The binder covers a mostly helical face of a tetratricopeptide repeat protein from Verrucomicrobiota, where small and nonpolar side chains lie among acidic ones. It is a nanobody of 126 residues, and both chains are numbered sequentially, with no antibody numbering scheme.

Target: MTEDELQNLIEDATADYALGETDSALAKLTRASSTAPQSFEAWHALAEVNFSIRQLDAALAAGDRAHALRPTDLFINTTLSRIWMERGDKARAEHYGAQAKIQSWKEQLQNPPEPDARASI

Starting nanobody: EVQLQASGGGLVQAGGSLRLSCAASGRTSRIIAMAWFRQAPGKEREFVTAIFPRSGVTSYTDSVKGRFTISRDNAKNTVYLEMNSLKPEDTAVYYCATMTRPNLTLWKSAEGYNYWGQGTQVTVSS

Predicted structure:
Amino acid sequence: MTEDELQNLIEDATADYALGETDSALAKLTRASSTAPQSFEAWHALAEVNFSIRQLDAALAAGDRAHALRPTDLFINTTLSRIWMERGDKARAEHYGAQAKIQSWKEQLQNPPEPDARASI
Amino acid sequence: EVQLQASGGGLVQAGGSLRLSCAASGRTSRIIAMAWFRQAPGKEREFVTAIFPRSGVTSYTDSVKGRFTISRDNAKNTVYLEMNSLKPEDTAVYYCATMTRPNLTLWKSAEGYNYWGQGTQVTVSS
């Protein structure tokens, strides 16, 4: 699968999800992650969709793969924190939440918020 | 990096129309979605509409359905917001934003968008 084909598949899955066609989105993201297992974007999106439909084991499996590819990514650490909170493991949820907070703070130091309070993170 | 330039705001009477534009430049090949958000004084930034460029799928918040239309010029990395039948409650700073990361469950949330334009003020007088 080329980078363009992978990008297209992820974009199409995003549009499917926005239409509420979750099964179609999952099928596309499963194909993307299995065909391009080094794609952070594919694994992260798969984790997010599985979490949104409360498939916590599948969400965690995909999330761990994305996290292994980019351990400091703000969004994957936030996703993993939410997954572990729903699983009832507060210690792990707090671990990932702390990593996301550290990364958010680092990004604000590099790109300080405007005084008129634009969206952050 | 993606840079966004929003324009087209202004003052208009209730019932009037405005057209906003948002030009994207830089590394635009990774744009998954383009959206408009708005922020009224004292409120949080809220989702207005999005377009998914590849599929052409659009979505609108309920309060603007039938009055606002989002479109994209495929030859240009520019998104337009046609705003008709404007009401005083549409008064806000309007921001365009792009999603280049697969935060797809956050497509209605400001958190899902990683590049933002400066706002353009829309004021609708009663």

All structures and binding effects here come from computation, and none from laboratory measurement. Each variant is made from the best design so far, called the reference, and compared with it. Mutations are always in the binder, and the residues they touch belong to the target.

## Arginine at 104

The binder's L104, in CDR3, rests against the target's T14, Y17, A45 and V49. Is L104R likely to strengthen binding? No, it is predicted to weaken it greatly. The variant has no reliable bound structure, so its contacts are unknown. Burying a charge among these largely nonpolar neighbors is probably costly.

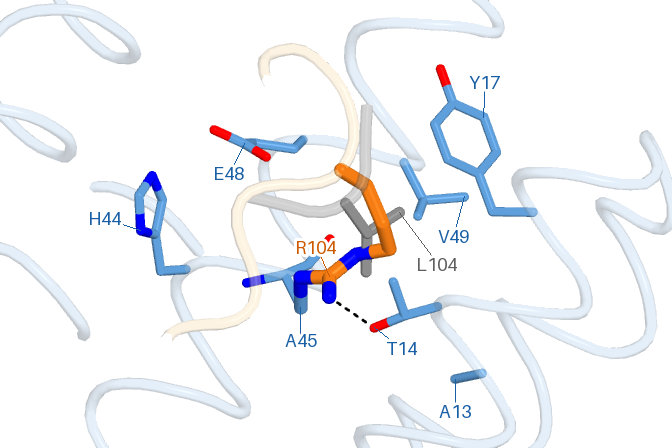
L104R near the target's T14, Y17, A45 and V49, with the old side chain gray, the new one orange and target residues blue. Here and below, any dashes link polar atoms that lie close in one sampled model; some don't hold up in repeat predictions, and the text doesn't count them.

## Isoleucine at 52, serine at 105

F52, in CDR2, lies on the target's T14, A15 and A18, while T105, in CDR3, touches Y17 and hydrogen-bonds to E48. Does F52I/T105S improve or worsen predicted binding? It worsens it. S105 bonds to E48 and R82, but the contacts with Y17 at 105 and A18 at 52 disappear. Two smaller side chains probably cover less surface, though neither can be blamed alone.

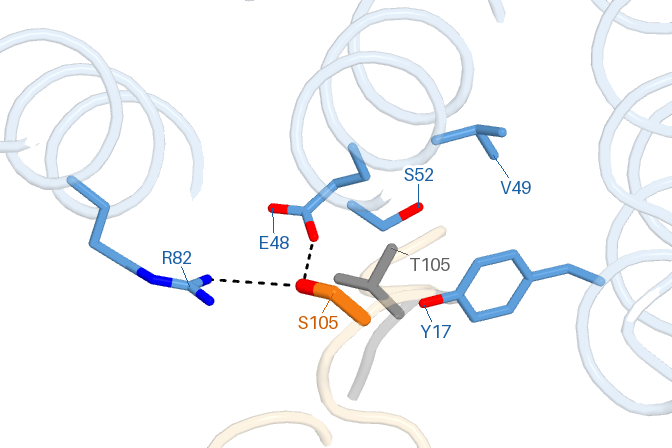
T105S beside the target's Y17, E48 and R82.

## Glycine at 31, histidine at 104

I31, in CDR1, only grazes the target's E11, while L104 sits among T14, Y17, A45 and V49. What does I31G/L104H do to affinity? Computed affinity decreases. H104 hydrogen-bonds to T14 but loses Y17 and V49, and G31 remains peripheral. The lost nonpolar packing may be responsible, although glycine could also loosen its loop.

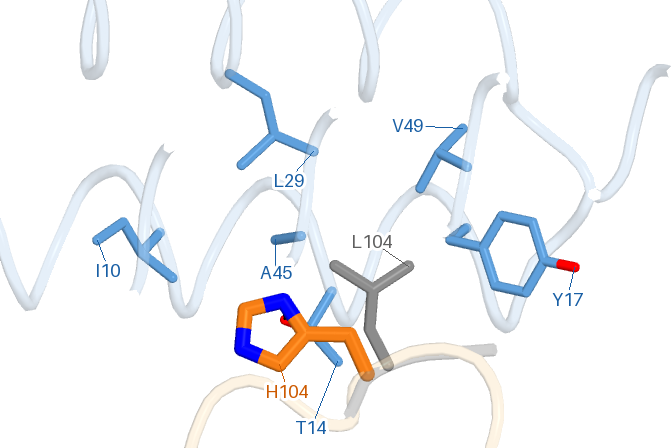
L104H among the target's T14, Y17, A45 and V49.

## Lysine at 54

R54, in CDR2, hydrogen-bonds to the target's N8, leans on E11 and forms a salt bridge with D12. Is R54K likely to tighten binding? No, the prediction is weaker binding. Lysine keeps N8 and E11 but loses D12. Positive charge alone seems insufficient, perhaps because arginine's longer, forked tip bridges more partners.

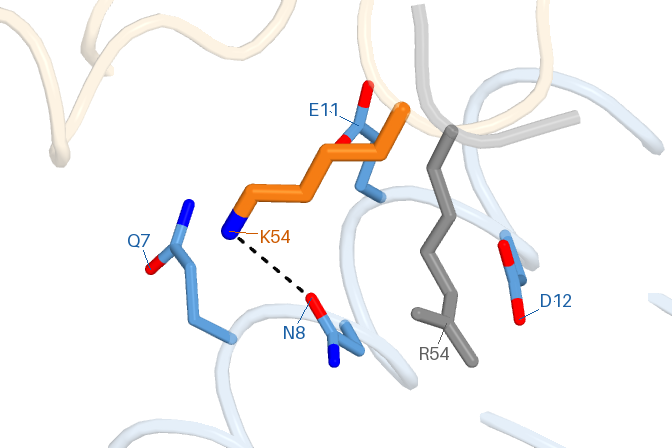
R54K next to the target's N8, E11 and D12.

## Histidine at 102

P102, in CDR3, nestles against the target's I10, E41 and A45. Does P102H help or hurt? Neither, as modelled binding is about the same. Histidine gives up A45 while touching E11 and hydrogen-bonding to Q7, and these changes may cancel. The reference keeps proline.

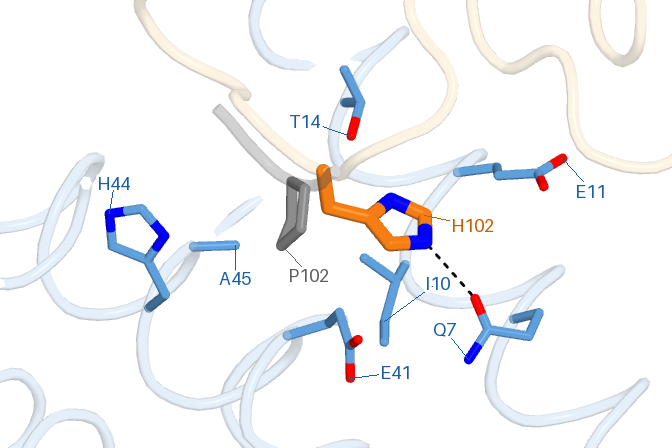
P102H with the target's Q7, I10, E11, E41 and A45.

## Glutamine at 54

R54 again starts with its links to the target's N8, E11 and D12. How does R54Q affect affinity? Predicted affinity falls. Glutamine still touches N8 and E11, but forms neither the hydrogen bond nor the salt bridge. Both replacements lose D12, which suggests that this ion pair matters.

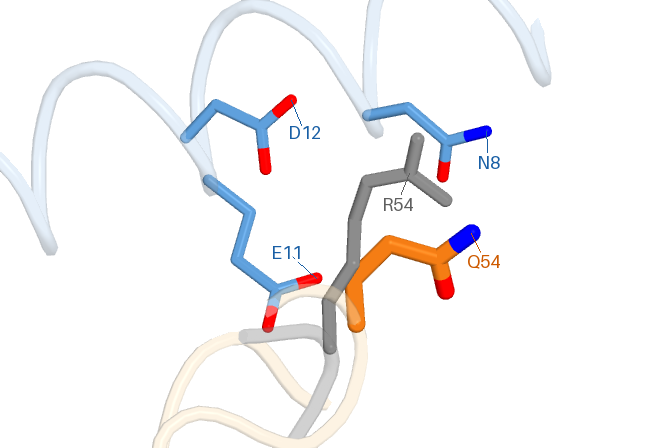
R54Q beside the target's N8, E11 and D12.

## Valine at 104

L104 still occupies the pocket formed by the target's T14, Y17, A45 and V49. Is L104V likely to strengthen binding? Yes, it is predicted to, and this variant becomes the reference. Valine touches the same residues, so the contacts do not explain the gain. It keeps the site nonpolar, and its branching near the backbone may steady the loop.

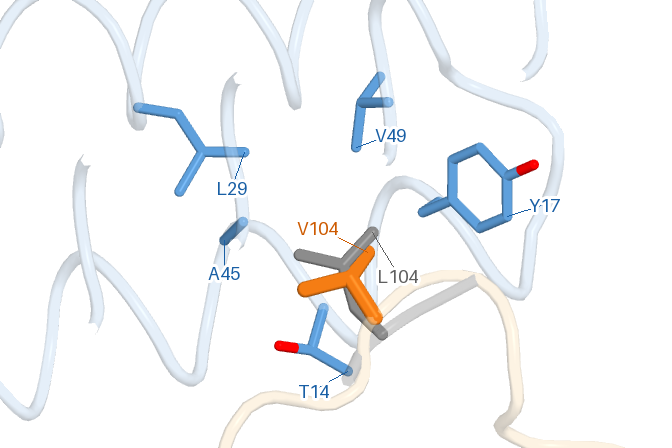
L104V among the target's T14, Y17, A45 and V49.

## Glutamine at 101

In the new reference, R101 of CDR3 lies against the target's F75. Does R101Q improve or worsen binding? It looks neutral in the prediction. Glutamine also rests on F75, and the binder's P102 picks up A45. Either side chain can apparently cover the ring here, and arginine stays.

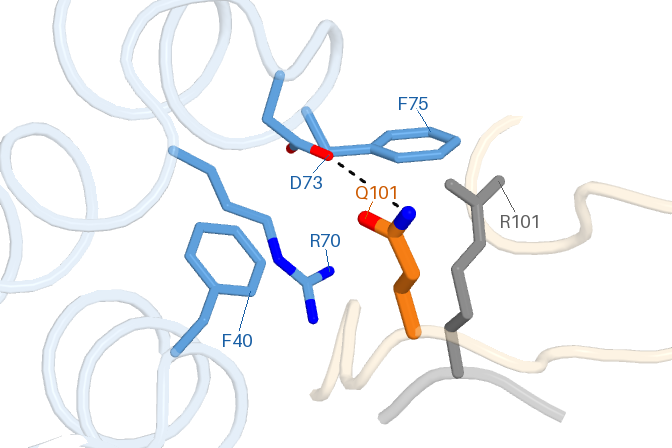
R101Q near the target's D73 and F75.

## Valine at 103

N103, in CDR3, makes only glancing contact with the target's H44 and F75. What is the effect of N103V on affinity? Computed affinity increases, and the mutation joins L104V in the reference. Valine settles against F75, and the binder's T105 gains a backbone hydrogen bond to E48. A nonpolar side chain probably suits the aromatic ring better than an amide does.

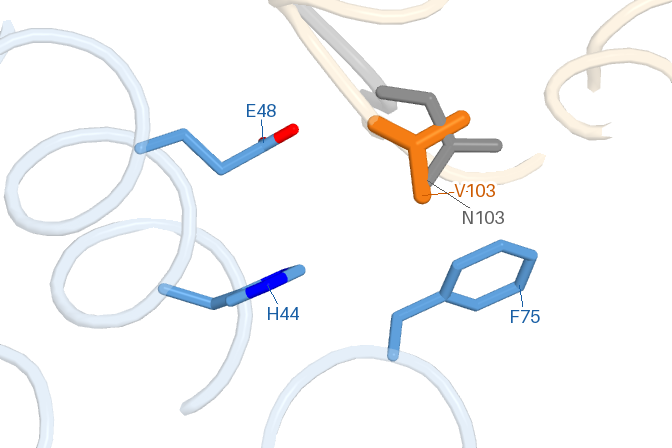
N103V beside the target's H44, E48 and F75.

## Histidine at 104

V104 contacts the target's T14, Y17, A45 and V49, with a backbone hydrogen bond to E48. Is V104H likely to strengthen binding? No, predicted binding is far weaker. Histidine keeps the packing partners and hydrogen-bonds to T14, but the bond to E48 is gone. The new bonding probably fails to repay the cost of taking a polar ring out of water.

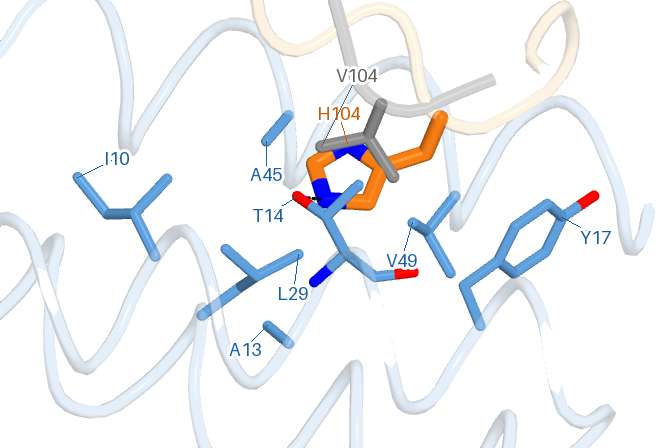
V104H among the target's T14, Y17, A45 and V49.

## Tyrosine at 102, tryptophan at 105

P102 touches the target's I10 and E41, and T105 lies against Y17 while hydrogen-bonding to E48. Does P102Y/T105W make modelled binding better or worse? Much worse. Y102 reaches Q7 and E11, W105 trades Y17 for H44, and the binder shifts, losing contacts in CDR1 and CDR2. The added bulk may displace it, but the two effects cannot be separated.

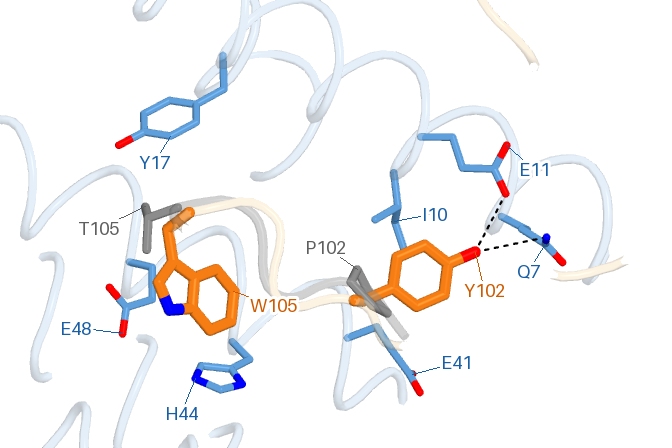
P102Y/T105W with the target's Q7, E11, Y17, H44 and E48.

## Valine at 52, histidine at 105

F52 covers the target's T14, A15 and A18, and T105 holds E48 through backbone and side chain. How does F52V/T105H change affinity? Predicted affinity drops sharply. No trustworthy complex emerges, leaving no contacts to interpret. Valine may cover too little of the helix, histidine may disturb the bonds to E48, or both.

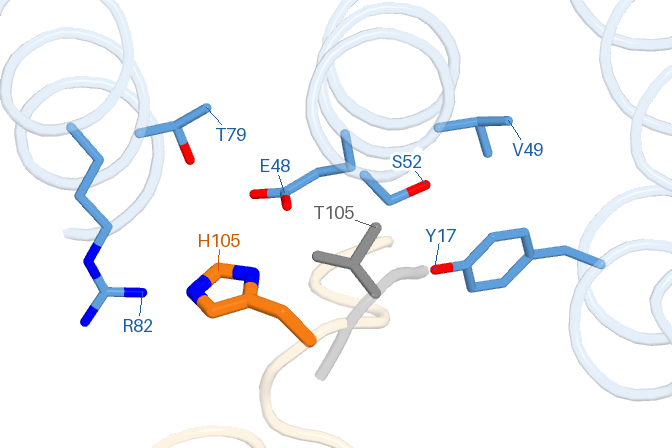
T105H near the target's Y17, E48 and R82.

## Arginine at 32, methionine at 107

I32, in CDR1, touches the target's E11 and T14, while W107, in CDR3, lies over Y17 and A18. Is I32R/W107M likely to strengthen binding? No, it is expected to weaken it. R32 bonds to Q7 and pairs with E11, but M107 touches only T14. The binder moves, and its R54 loses packing against D12. The new polar links apparently do not offset these losses, though neither mutation is tested alone.

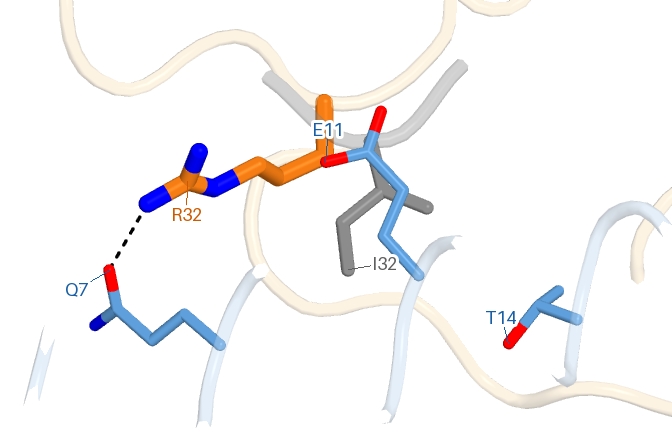
I32R beside the target's Q7, E11 and T14.

## Glutamine at 101, beside V103

R101 still rests on the target's F75, but the reference now carries V103. Does R101Q improve or worsen binding here? In this prediction it worsens it. Glutamine only brushes F75, and the binder's T105 loses its hydrogen bonds to E48. A mutation that was neutral earlier may thus unsettle the loop once a nearby residue changes.

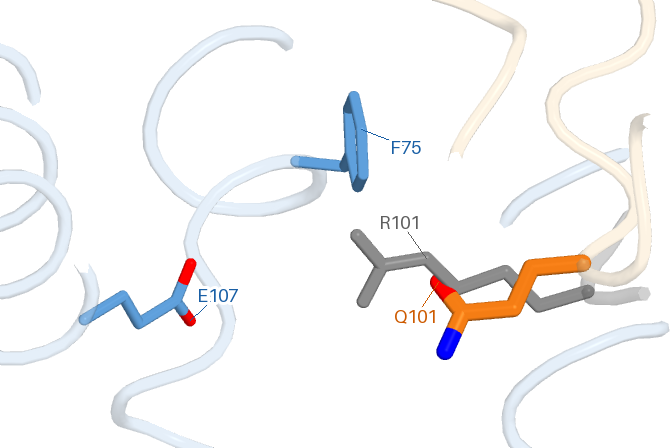
R101Q next to the target's F75.

## Glutamine at 101, tyrosine at 104

R101 lies on the target's F75, and V104 sits among T14, Y17, A45 and V49. What does R101Q/V104Y do to affinity? Computed affinity rises greatly, and both mutations enter the reference.

Y104 keeps valine's partners, adds packing on E48 and hydrogen-bonds to T14, while Q101 touches F75 and bonds to D73. The binder shifts, giving R30 a salt bridge with the target's E41 and R54 one with E11. Since R101Q alone did worse on the same reference, tyrosine probably drives the gain, although it is never tested without Q101. Histidine also bonded to T14, so tyrosine's advantage may lie in its larger, less polar ring.

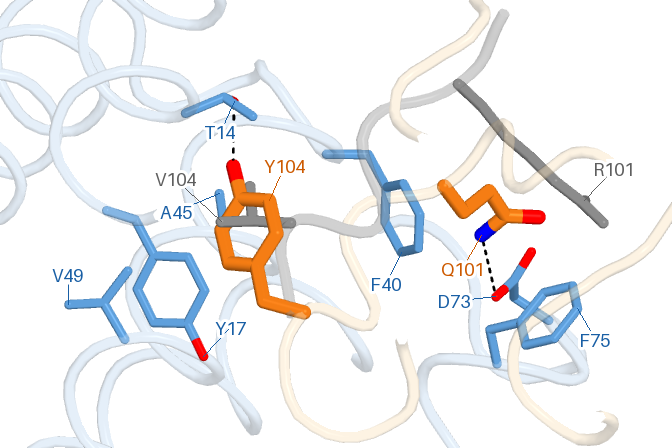
R101Q/V104Y with the target's T14, Y17, A45, V49, D73 and F75.

## Methionine at 55

S55, in CDR2, tucks against the target's A15 and L19. Is S55M likely to strengthen binding? No, the prediction is far weaker binding. Methionine keeps only A15, and the binder's F52 loses Y17. Even beside nonpolar residues, a longer hydrophobic side chain may simply lack room.

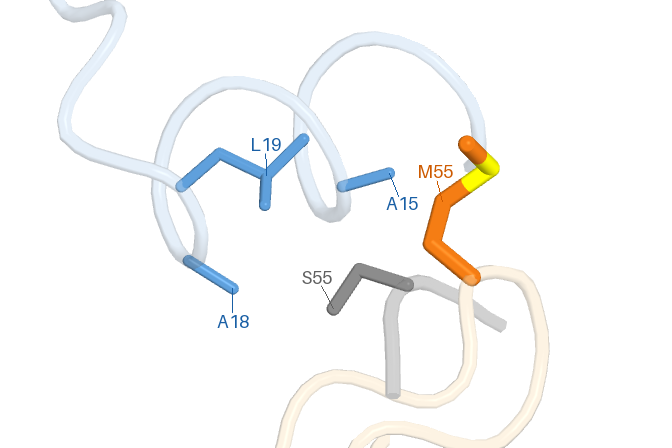
S55M beside the target's A15, A18 and L19.

## Isoleucine at 111

E111, in CDR3, scarcely reaches the target's F75. Does E111I improve or worsen binding? Neither, according to the prediction. Isoleucine merely skims F75, S120 and I121, so this position is probably too peripheral to matter much. The reference keeps glutamate.

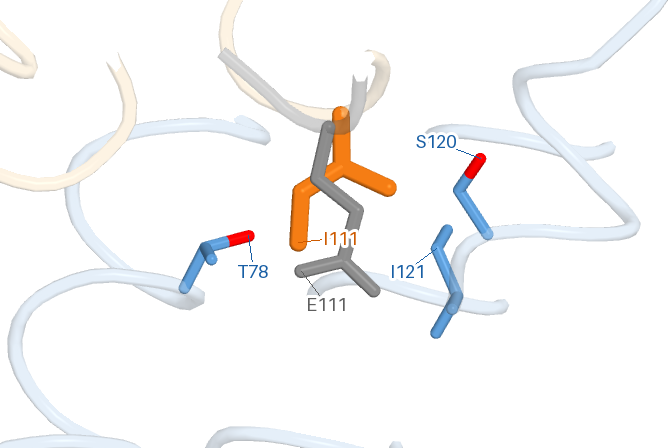
E111I near the target's T78, S120 and I121.

## Tryptophan at 102

P102 now sits against the target's H44 and A45. How does P102W affect affinity? Modelled affinity decreases steeply. Tryptophan trades H44 for T14 and the binder shifts, with F52, S55 and V57 losing the target's Y17, A15 and A18, respectively. Histidine was tolerated in an earlier reference, so the likely problem is bulk that levers CDR2 away.

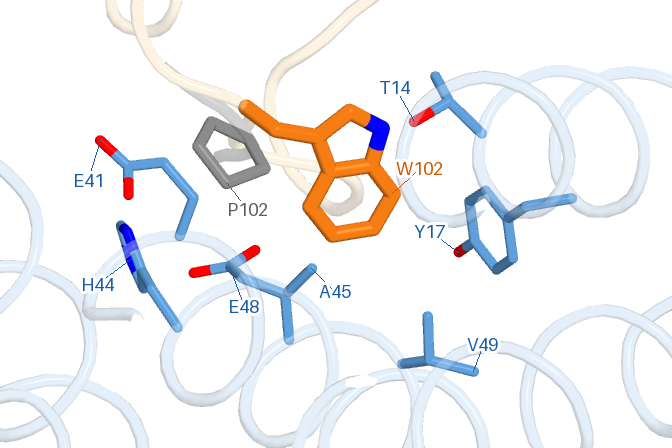
P102W among the target's T14, H44 and A45.

## What this target asks of a binder

The best design carries R101Q/N103V/L104Y relative to the start. It is predicted to bind far better, with a confidently modelled interface.

Final nanobody: EVQLQASGGGLVQAGGSLRLSCAASGRTSRIIAMAWFRQAPGKEREFVTAIFPRSGVTSYTDSVKGRFTISRDNAKNTVYLEMNSLKPEDTAVYYCATMTQPVYTLWKSAEGYNYWGQGTQVTVSS

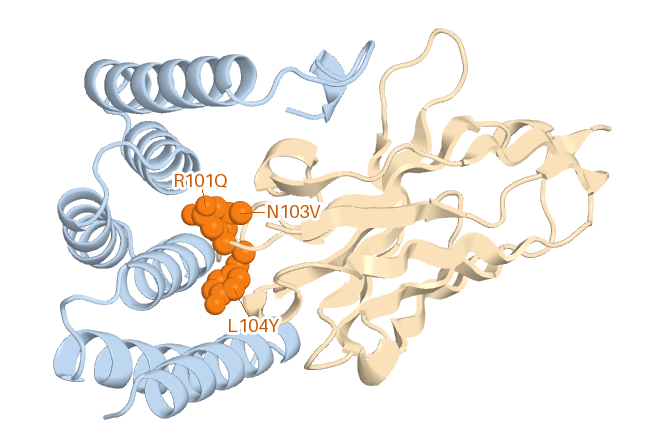
The final complex, with the target pale blue, the binder pale orange and the side chains that differ from the start as orange spheres.

The predictions favor a largely nonpolar side chain at binder position 104, in the pocket formed by the target's T14, Y17, A45 and V49. Valine improves on leucine, and tyrosine, paired with Q101, does best. The target's F75 suits valine at 103, while the value of glutamine at 101 depends on its neighbors. In CDR2, arginine at 54 is preferred for the target's acidic E11 and D12, and small serine at 55 for A15 and L19.

The predictions also support keeping F52 on the target's T14, Y17 and A18, and T105 bonded to E48, although these positions change only in double mutants. They argue against arginine or histidine at 104, lysine or glutamine at 54, methionine at 55 and the largest aromatic rings at 102. Several variants gain a hydrogen bond or salt bridge and still fare worse, so the computed preference is for polar contacts that come with close nonpolar packing.